# Designing a minibinder against YwnA

The target is YwnA, a putative helix-turn-helix transcriptional regulator from Bacillus subtilis. Its binding site centers on a helix near the C-terminus, where hydrophobic side chains lie beside charged ones.

Target sequence: MINSRLAVAIHILSLISMDEKTSSEIIADSVNTNPVVVRRMISLLKKADILTSRAGVPGASLKKDPADISLLEVYRAVQKQEELFAVHENPNPKCPVGKKIQNALDETFESVQRAMENELASKSLKDVMNHLF

Starting binder, 64 residues: SLEREAREFRRENGEELEQLGDEGEEIMVRVYLQLNPAERRVFVAWLRAEYREEMRERRARRGQ

Predicted complex (target, then binder):
Amino acid sequence: MINSRLAVAIHILSLISMDEKTSSEIIADSVNTNPVVVRRMISLLKKADILTSRAGVPGASLKKDPADISLLEVYRAVQKQEELFAVHENPNPKCPVGKKIQNALDETFESVQRAMENELASKSLKDVMNHLF
Amino acid sequence: SLEREAREFRRENGEELEQLGDEGEEIMVRVYLQLNPAERRVFVAWLRAEYREEMRERRARRGQ
């Protein structure tokens, strides 16, 4: 799910970068999804200040150069509120041993999440576009 | 070596990585190589869970 949303968002941004007048119907056909999903993704990207639009002007455009848009900010813009590694409900939270096990698992998950976020932060939309096209 | 570890990671998780494309695979390899053994087990488990979720969603889209 999370990787799929990031991939769709990158594809949307790439198409918009090439042609700001690209309709959500054209984008949806290219991504193989429906226009409702595309419009929702565009709305999320606008909220994150990655895309912008103007009243009375159809379409959307990148707010900044693709080289200045990190994959991390794209990921965070389109990720649901769920953490990358949602921790399953703990054993018994009233048990001291169960609490210590939960804390150790949380630290490991956080470490993996940070490594993923660091790699996403190190890459820009331009880097990915150069490899795709 | 890191090259050997990367080759083994790619070999053991080929299907999960292939569907991400070349850039996605490169990101996952770079993450994997930064992790200690315990973190790698968590990461691989997550990668495989994400793959199963993606395949389930593709099946649902074909059913529509």

Initially, binder helix 2 rests I27 on target K123 and V31 on target A115, M116 and E119. Binder helix 3 sets E39, V42 and F43 around target V112, while its W46 reaches target L84, F85 and M116.

All structures and binding effects here are computational predictions, which only experiments could confirm. Each mutant is built from and compared with the template, the best design so far. Swaps always belong to the binder, and target residues are marked as such.

1. D22→P + W46→M is computed to be favorable and becomes the template. Methionine leaves the tryptophan's partners for target M1, F109 and V112, and the binder shifts, bringing its I27 onto target I2 and L120. This new hydrophobic packing may outweigh the lost salt bridge between binder E23 and target K123. Position 22 makes no lasting contact either way, but proline could influence the backbone, so neither swap earns sole credit.

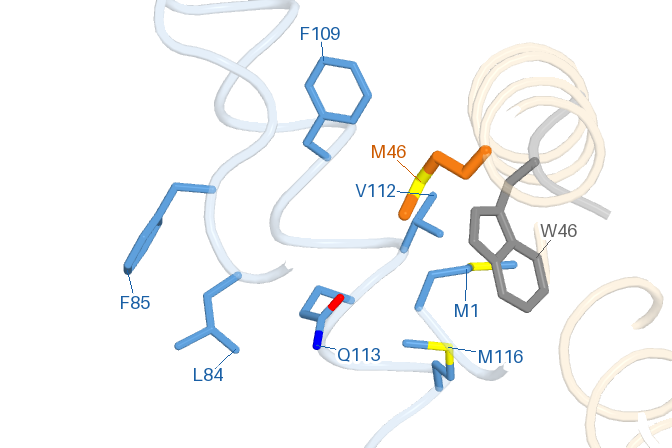
W46→M, with the old side chain gray, the new one orange, and target residues including M1, F85, F109 and V112 blue. Only one of the repeated predictions is pictured each time, with dashes for its possible hydrogen bonds; the text counts only contacts that most of the models share.

2. With M28→L + A38→V + E54→D, predicted affinity decreases, and the template stays. Binder position 28 keeps target I2 but loses M1, position 54 loses its faint touch on target S4, and position 38 still only grazes target T108. Binder L20 and I27 also leave target I2, so a looser hold on the target's N-terminus may be responsible.

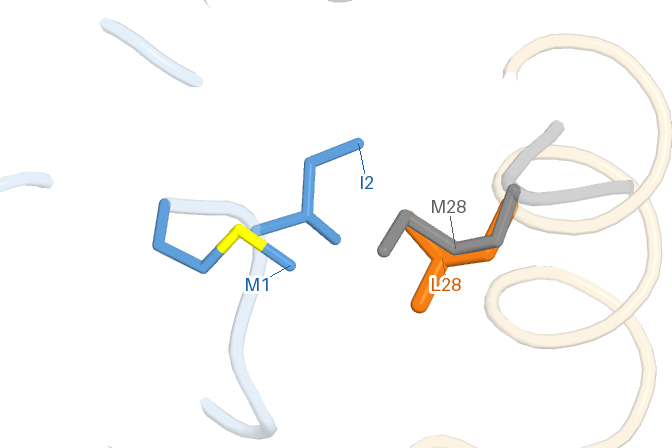
M28→L beside target M1 and I2.

3. E23→F + M46→W is expected to reduce affinity and is dropped. Phenylalanine spreads from target V128 onto neighbors including K123 and H131, while tryptophan returns to target L84, F85 and M116. The binder moves, pulling its I27 off target I2 and L120. The rings' new contacts apparently fail to repay the packing lost.

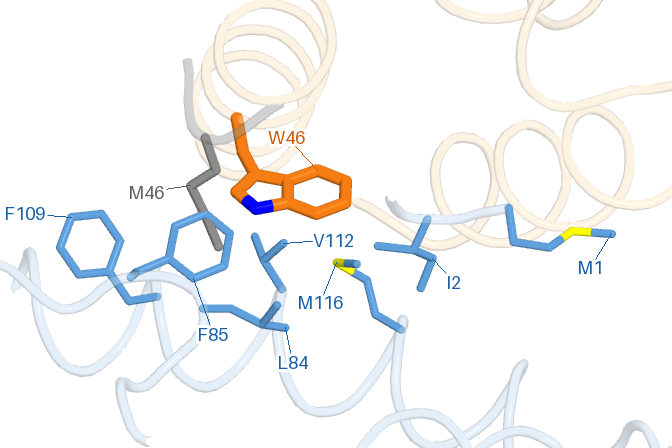
M46→W among target M1, L84, F85, F109 and M116.

4. For E39→Q + V42→L + M46→W + E50→Y, predicted affinity is far lower. In the template, which is kept, E39 and E50 hydrogen-bond to target S111 and N3 respectively, and V42 and M46 meet target V112. The mutant cannot be placed reliably on the target, so its contacts cannot explain the drop.

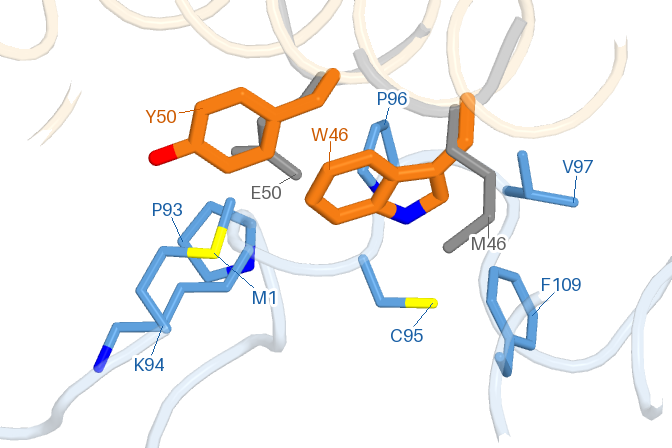
M46→W + E50→Y, with the old binder overlaid on the new pose, and target M1, P93 to V97 and F109.

5. Q19→R + E23→F + I27→T + V42→L is computed to be unfavorable and is discarded. Phenylalanine adds target I10, L71 and K123, but the smaller, polar threonine gives up target L120 and K123. Leucine trades target V112 for F109, and position 19 remains marginal. Thinner packing along the target helix is a plausible cost.

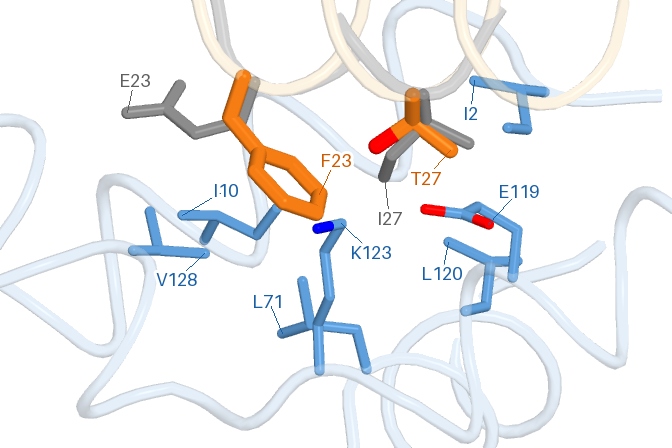
I27→T + E23→F with target I2, I10, L120, K123 and V128.

6. Predicted binding is reduced by M28→W + M46→L + E54→Y, leaving the template in place. Tryptophan hydrogen-bonds to the backbone of target I2, and tyrosine lies against target M1 and S4. However, position 46 abandons target M1, F109 and V112 for L84, and the binder shifts. Its I27 again loses target I2 and L120, which may outweigh the additions.

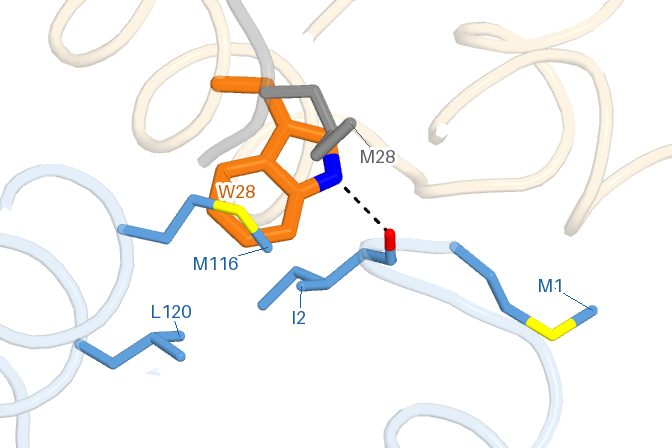
M28→W near target M1, I2, M116 and L120.

7. With Q19→A + M28→I + F43→L + M46→W, predicted affinity is lower, and nothing is carried forward. Alanine loses a marginal contact, and binder positions 28 and 43 both release target M1. Tryptophan keeps target M1 but lies against F85 and M116 instead of F109 and V112, perhaps a poorer place for it.

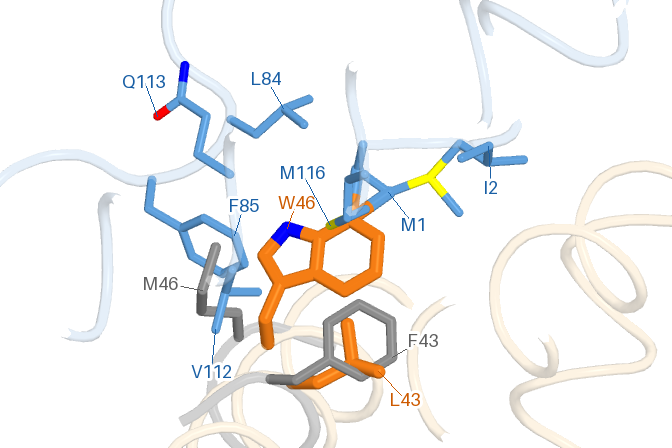
M46→W + F43→L with target M1, F85, V112 and M116.

8. A45→M + E54→D leaves predicted binding essentially unchanged, so the template stands. Methionine reaches target H88 and F109, where alanine has no stable partner, and aspartate turns a light touch on target S4 into a hydrogen bond. Extra contacts need not bring a gain, and these do not explain the flat result.

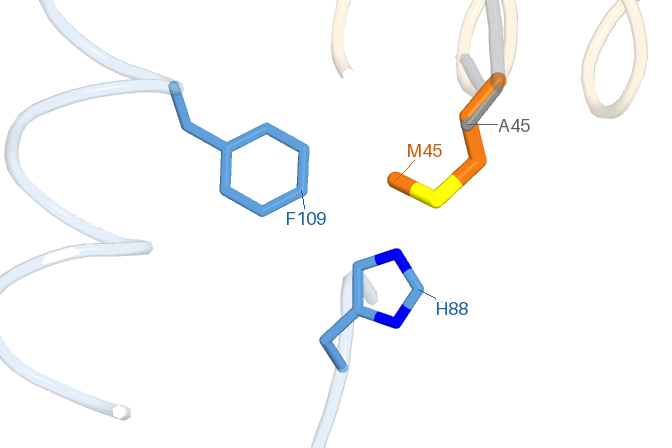
A45→M beside target H88 and F109.

9. With E23→V + M28→L + E50→A + E54→D, predicted affinity increases slightly, making this the template. Valine keeps target V128, a natural partner for a nonpolar side chain, and leucine keeps target M1 and I2. Alanine sacrifices a hydrogen bond to target N3 but removes a negative charge near target E83, probably easing repulsion. Aspartate hydrogen-bonds to target S4 and its backbone. Since M28→L and E54→D also occur in mutant 2, their value may depend on the accompanying swaps.

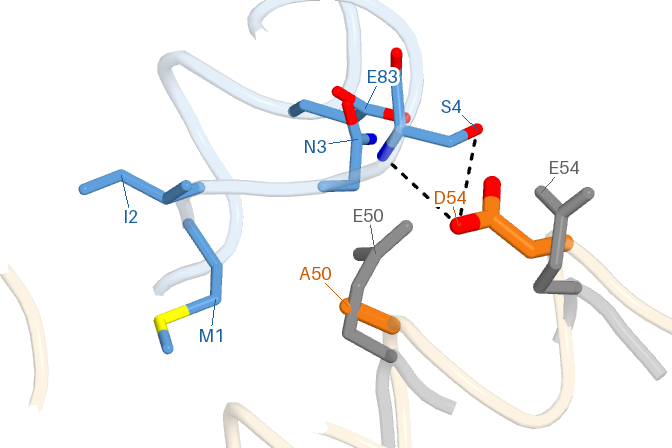
E50→A + E54→D with target M1, N3, S4 and E83.

10. F43→L + M46→W + D54→E is expected to enhance affinity and becomes the template. This time tryptophan preserves methionine's contacts with target M1, F109 and V112, and adds Q113. Leucine releases target M1 but stays on V112, and glutamate retains a hydrogen bond to target S4. The smaller residue at 43 may give the indole ring room. Mutant 7 carries the same L43 and W46 yet fares worse, so the surrounding sequence seems to matter too.

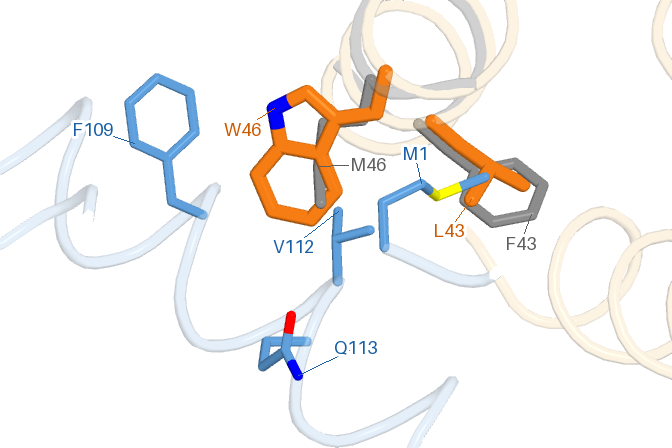
M46→W + F43→L with target M1, F109, V112 and Q113.

11. For V23→F + L28→I + R52→E + M55→E, predicted affinity decreases, and the template is retained. Phenylalanine gains target H131 but loses I10 and F133, suggesting that valine fits this hydrophobic patch better. Isoleucine exchanges target M116 for I2. Binder positions 52 and 55 have no persistent target contact before or after, so any effect of theirs is probably indirect.

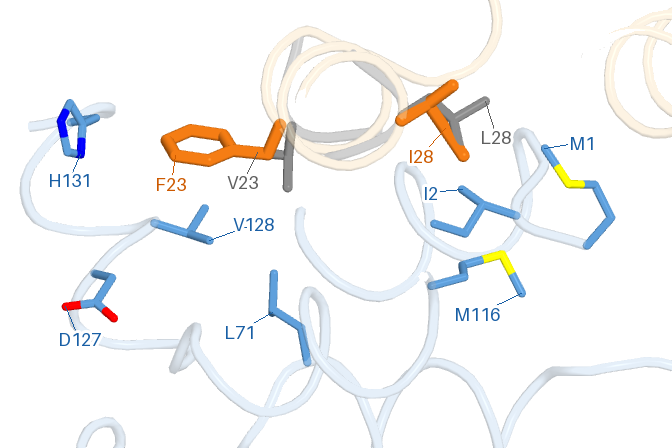
V23→F + L28→I with target M1, I2, M116, V128 and H131.

12. G24→V + Q34→H + A38→W + V42→L is computed to be strongly unfavorable and is set aside. Valine finds target L6 and A7, and tryptophan hydrogen-bonds to target T108. Meanwhile, position 34 loses its hydrogen bond to target E119, position 42 leaves target V112, and binder L20 and I27 leave target I2. Added bulk may be prying established contacts apart.

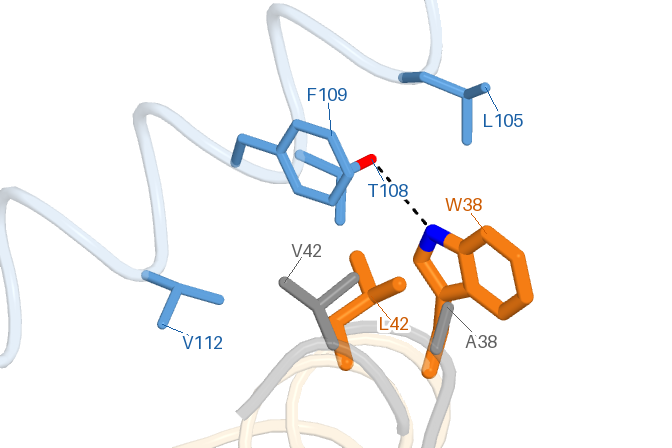
V42→L + A38→W with target L105, T108, F109 and V112.

13. I27→L + E54→Q is expected to reduce affinity sharply, so the template holds. Leucine keeps target E119 and L120 but exchanges I2 for K123, while glutamine only brushes target S4, without the hydrogen bond. Binder L20 and L28 lose target I2 and M1 respectively. Both swaps look conservative, yet together they appear to loosen the grip on the target's N-terminus.

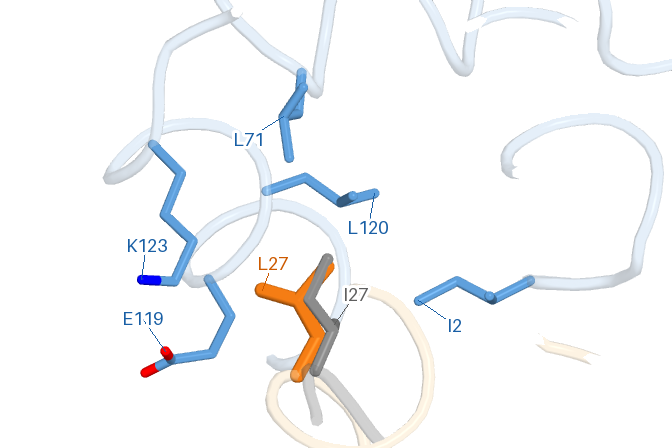
I27→L among target I2, E119, L120 and K123.

14. Predicted binding is about unchanged with Q19→T + R30→K + L35→I, which is not adopted. Lysine reproduces arginine's salt bridge to target E119 and its closeness to the like-charged target K123, suggesting that either positive side chain serves. Position 19 still skims target S4, and isoleucine touches target V112 more lightly than leucine does.

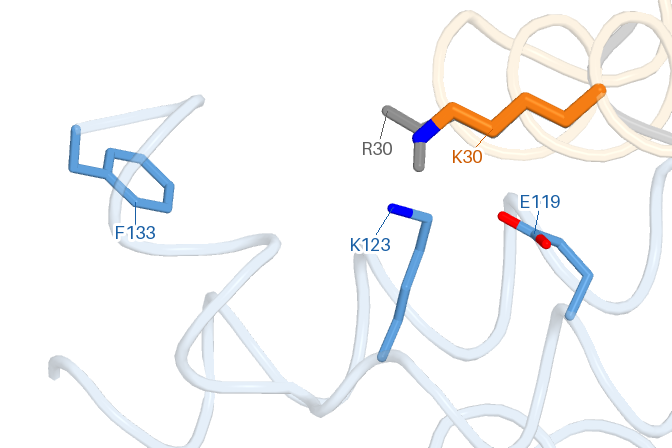
R30→K with target E119, K123 and F133.

15. With Q34→L + V42→L + L43→F, predicted affinity is much lower, and the template stays. Leucine cannot make the glutamine's hydrogen bond to target E119, and the other swaps enlarge side chains resting on target V112. Crowding is possible, but no dependable bound arrangement emerges to show it.

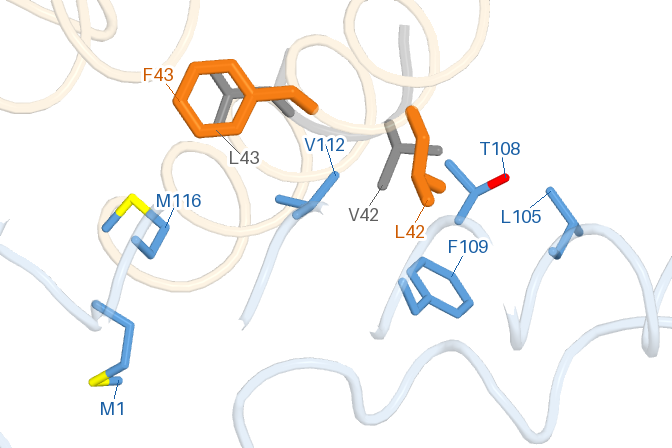
V42→L + L43→F with target M1, T108, F109, V112 and M116.

16. I27→T + W46→F + L47→V is computed to be slightly unfavorable and is not kept. Threonine, branched at the beta carbon like isoleucine, retains target I2, E119 and L120. Phenylalanine holds target M1, F109 and V112 but misses Q113, and valine withdraws to the edge of target M1. Largely preserved packing may explain the small cost.

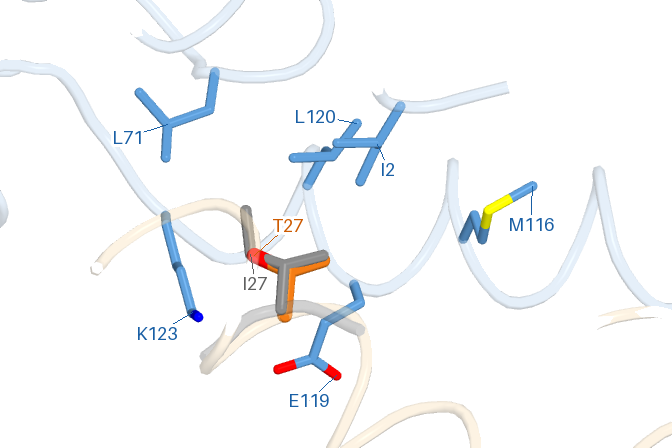
I27→T among target I2, M116, E119 and L120.

17. Predicted binding is greatly reduced by L43→F + E57→R, and both swaps are dropped. Arginine puts a positive charge where glutamate forms a salt bridge with target K80, and phenylalanine, replacing leucine on target V112, may crowd binder W46. The mutant's placement is too uncertain to confirm either explanation.

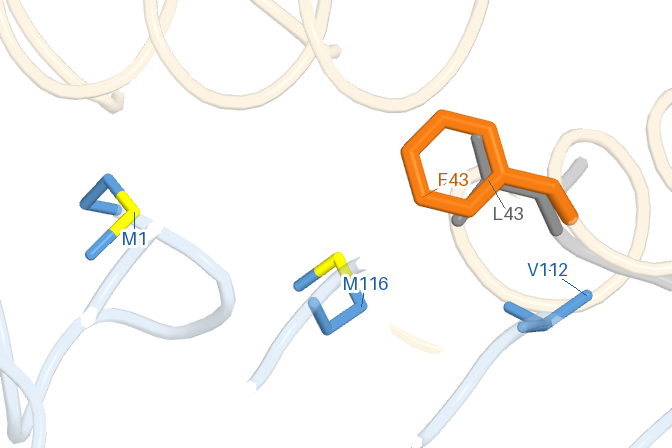
L43→F with target M1, V112 and M116.

18. For V31→L + L43→V, predicted affinity is lower, so the template remains. The longer side chain at 31 keeps target A115 and M116 but loses E119, which binder I27 and R30 also stop packing against. The shorter one at 43 scarcely reaches target V112. One position may now be overfilled and the other underfilled.

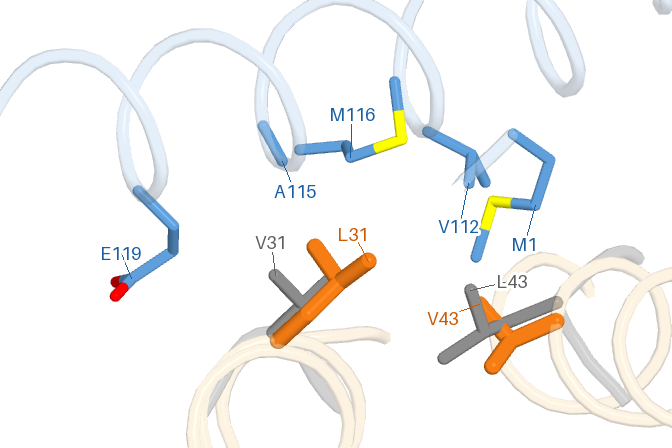
V31→L + L43→V with target M1, V112, A115, M116 and E119.

The best design overall is mutant 10, with a confidently modelled interface and predicted affinity far higher than the start's. Its net changes are D22→P + E23→V + M28→L + F43→L + E50→A, since binder W46 and E54 return to their starting identities.

Final sequence: SLEREAREFRRENGEELEQLGPVGEEILVRVYLQLNPAERRVLVAWLRAAYREEMRERRARRGQ

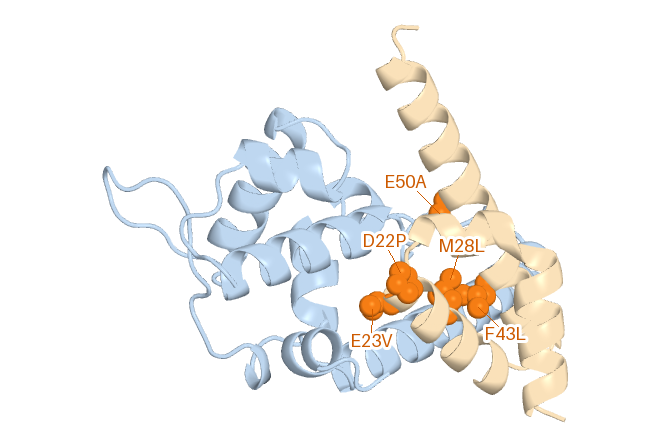
The final complex, with the target pale blue, the binder pale orange, and side chains that differ from the start as orange spheres.

The predictions favor a binder that holds the target's N-terminus and the helix around target V112 together. On binder helix 2, that means compact valine at 23 for target I10, V128 and F133, isoleucine at 27 spanning target I2 and L120, leucine at 28 for target M1 and M116, and valine at 31 for target A115 and M116. On helix 3, they favor valine at 42 and leucine at 43 against target V112, with tryptophan at 46 lying on target M1, F109, V112 and Q113.

Around this core, the favored polar side chains are a positive residue at 30 and glutamine at 34 for target E119, hydrogen-bonding acids at 39 and 54 for target S111 and S4, and glutamates at 53 and 57 for target K80. Alanine at 50 avoids a like charge near target E83.

The predictions disfavor designs with phenylalanine at 23, leucine at 42, or phenylalanine at 43 alongside tryptophan at 46, although none of these swaps is tested alone. Above all, they tend to disfavor new contacts gained at the expense of packing on target I2 and V112.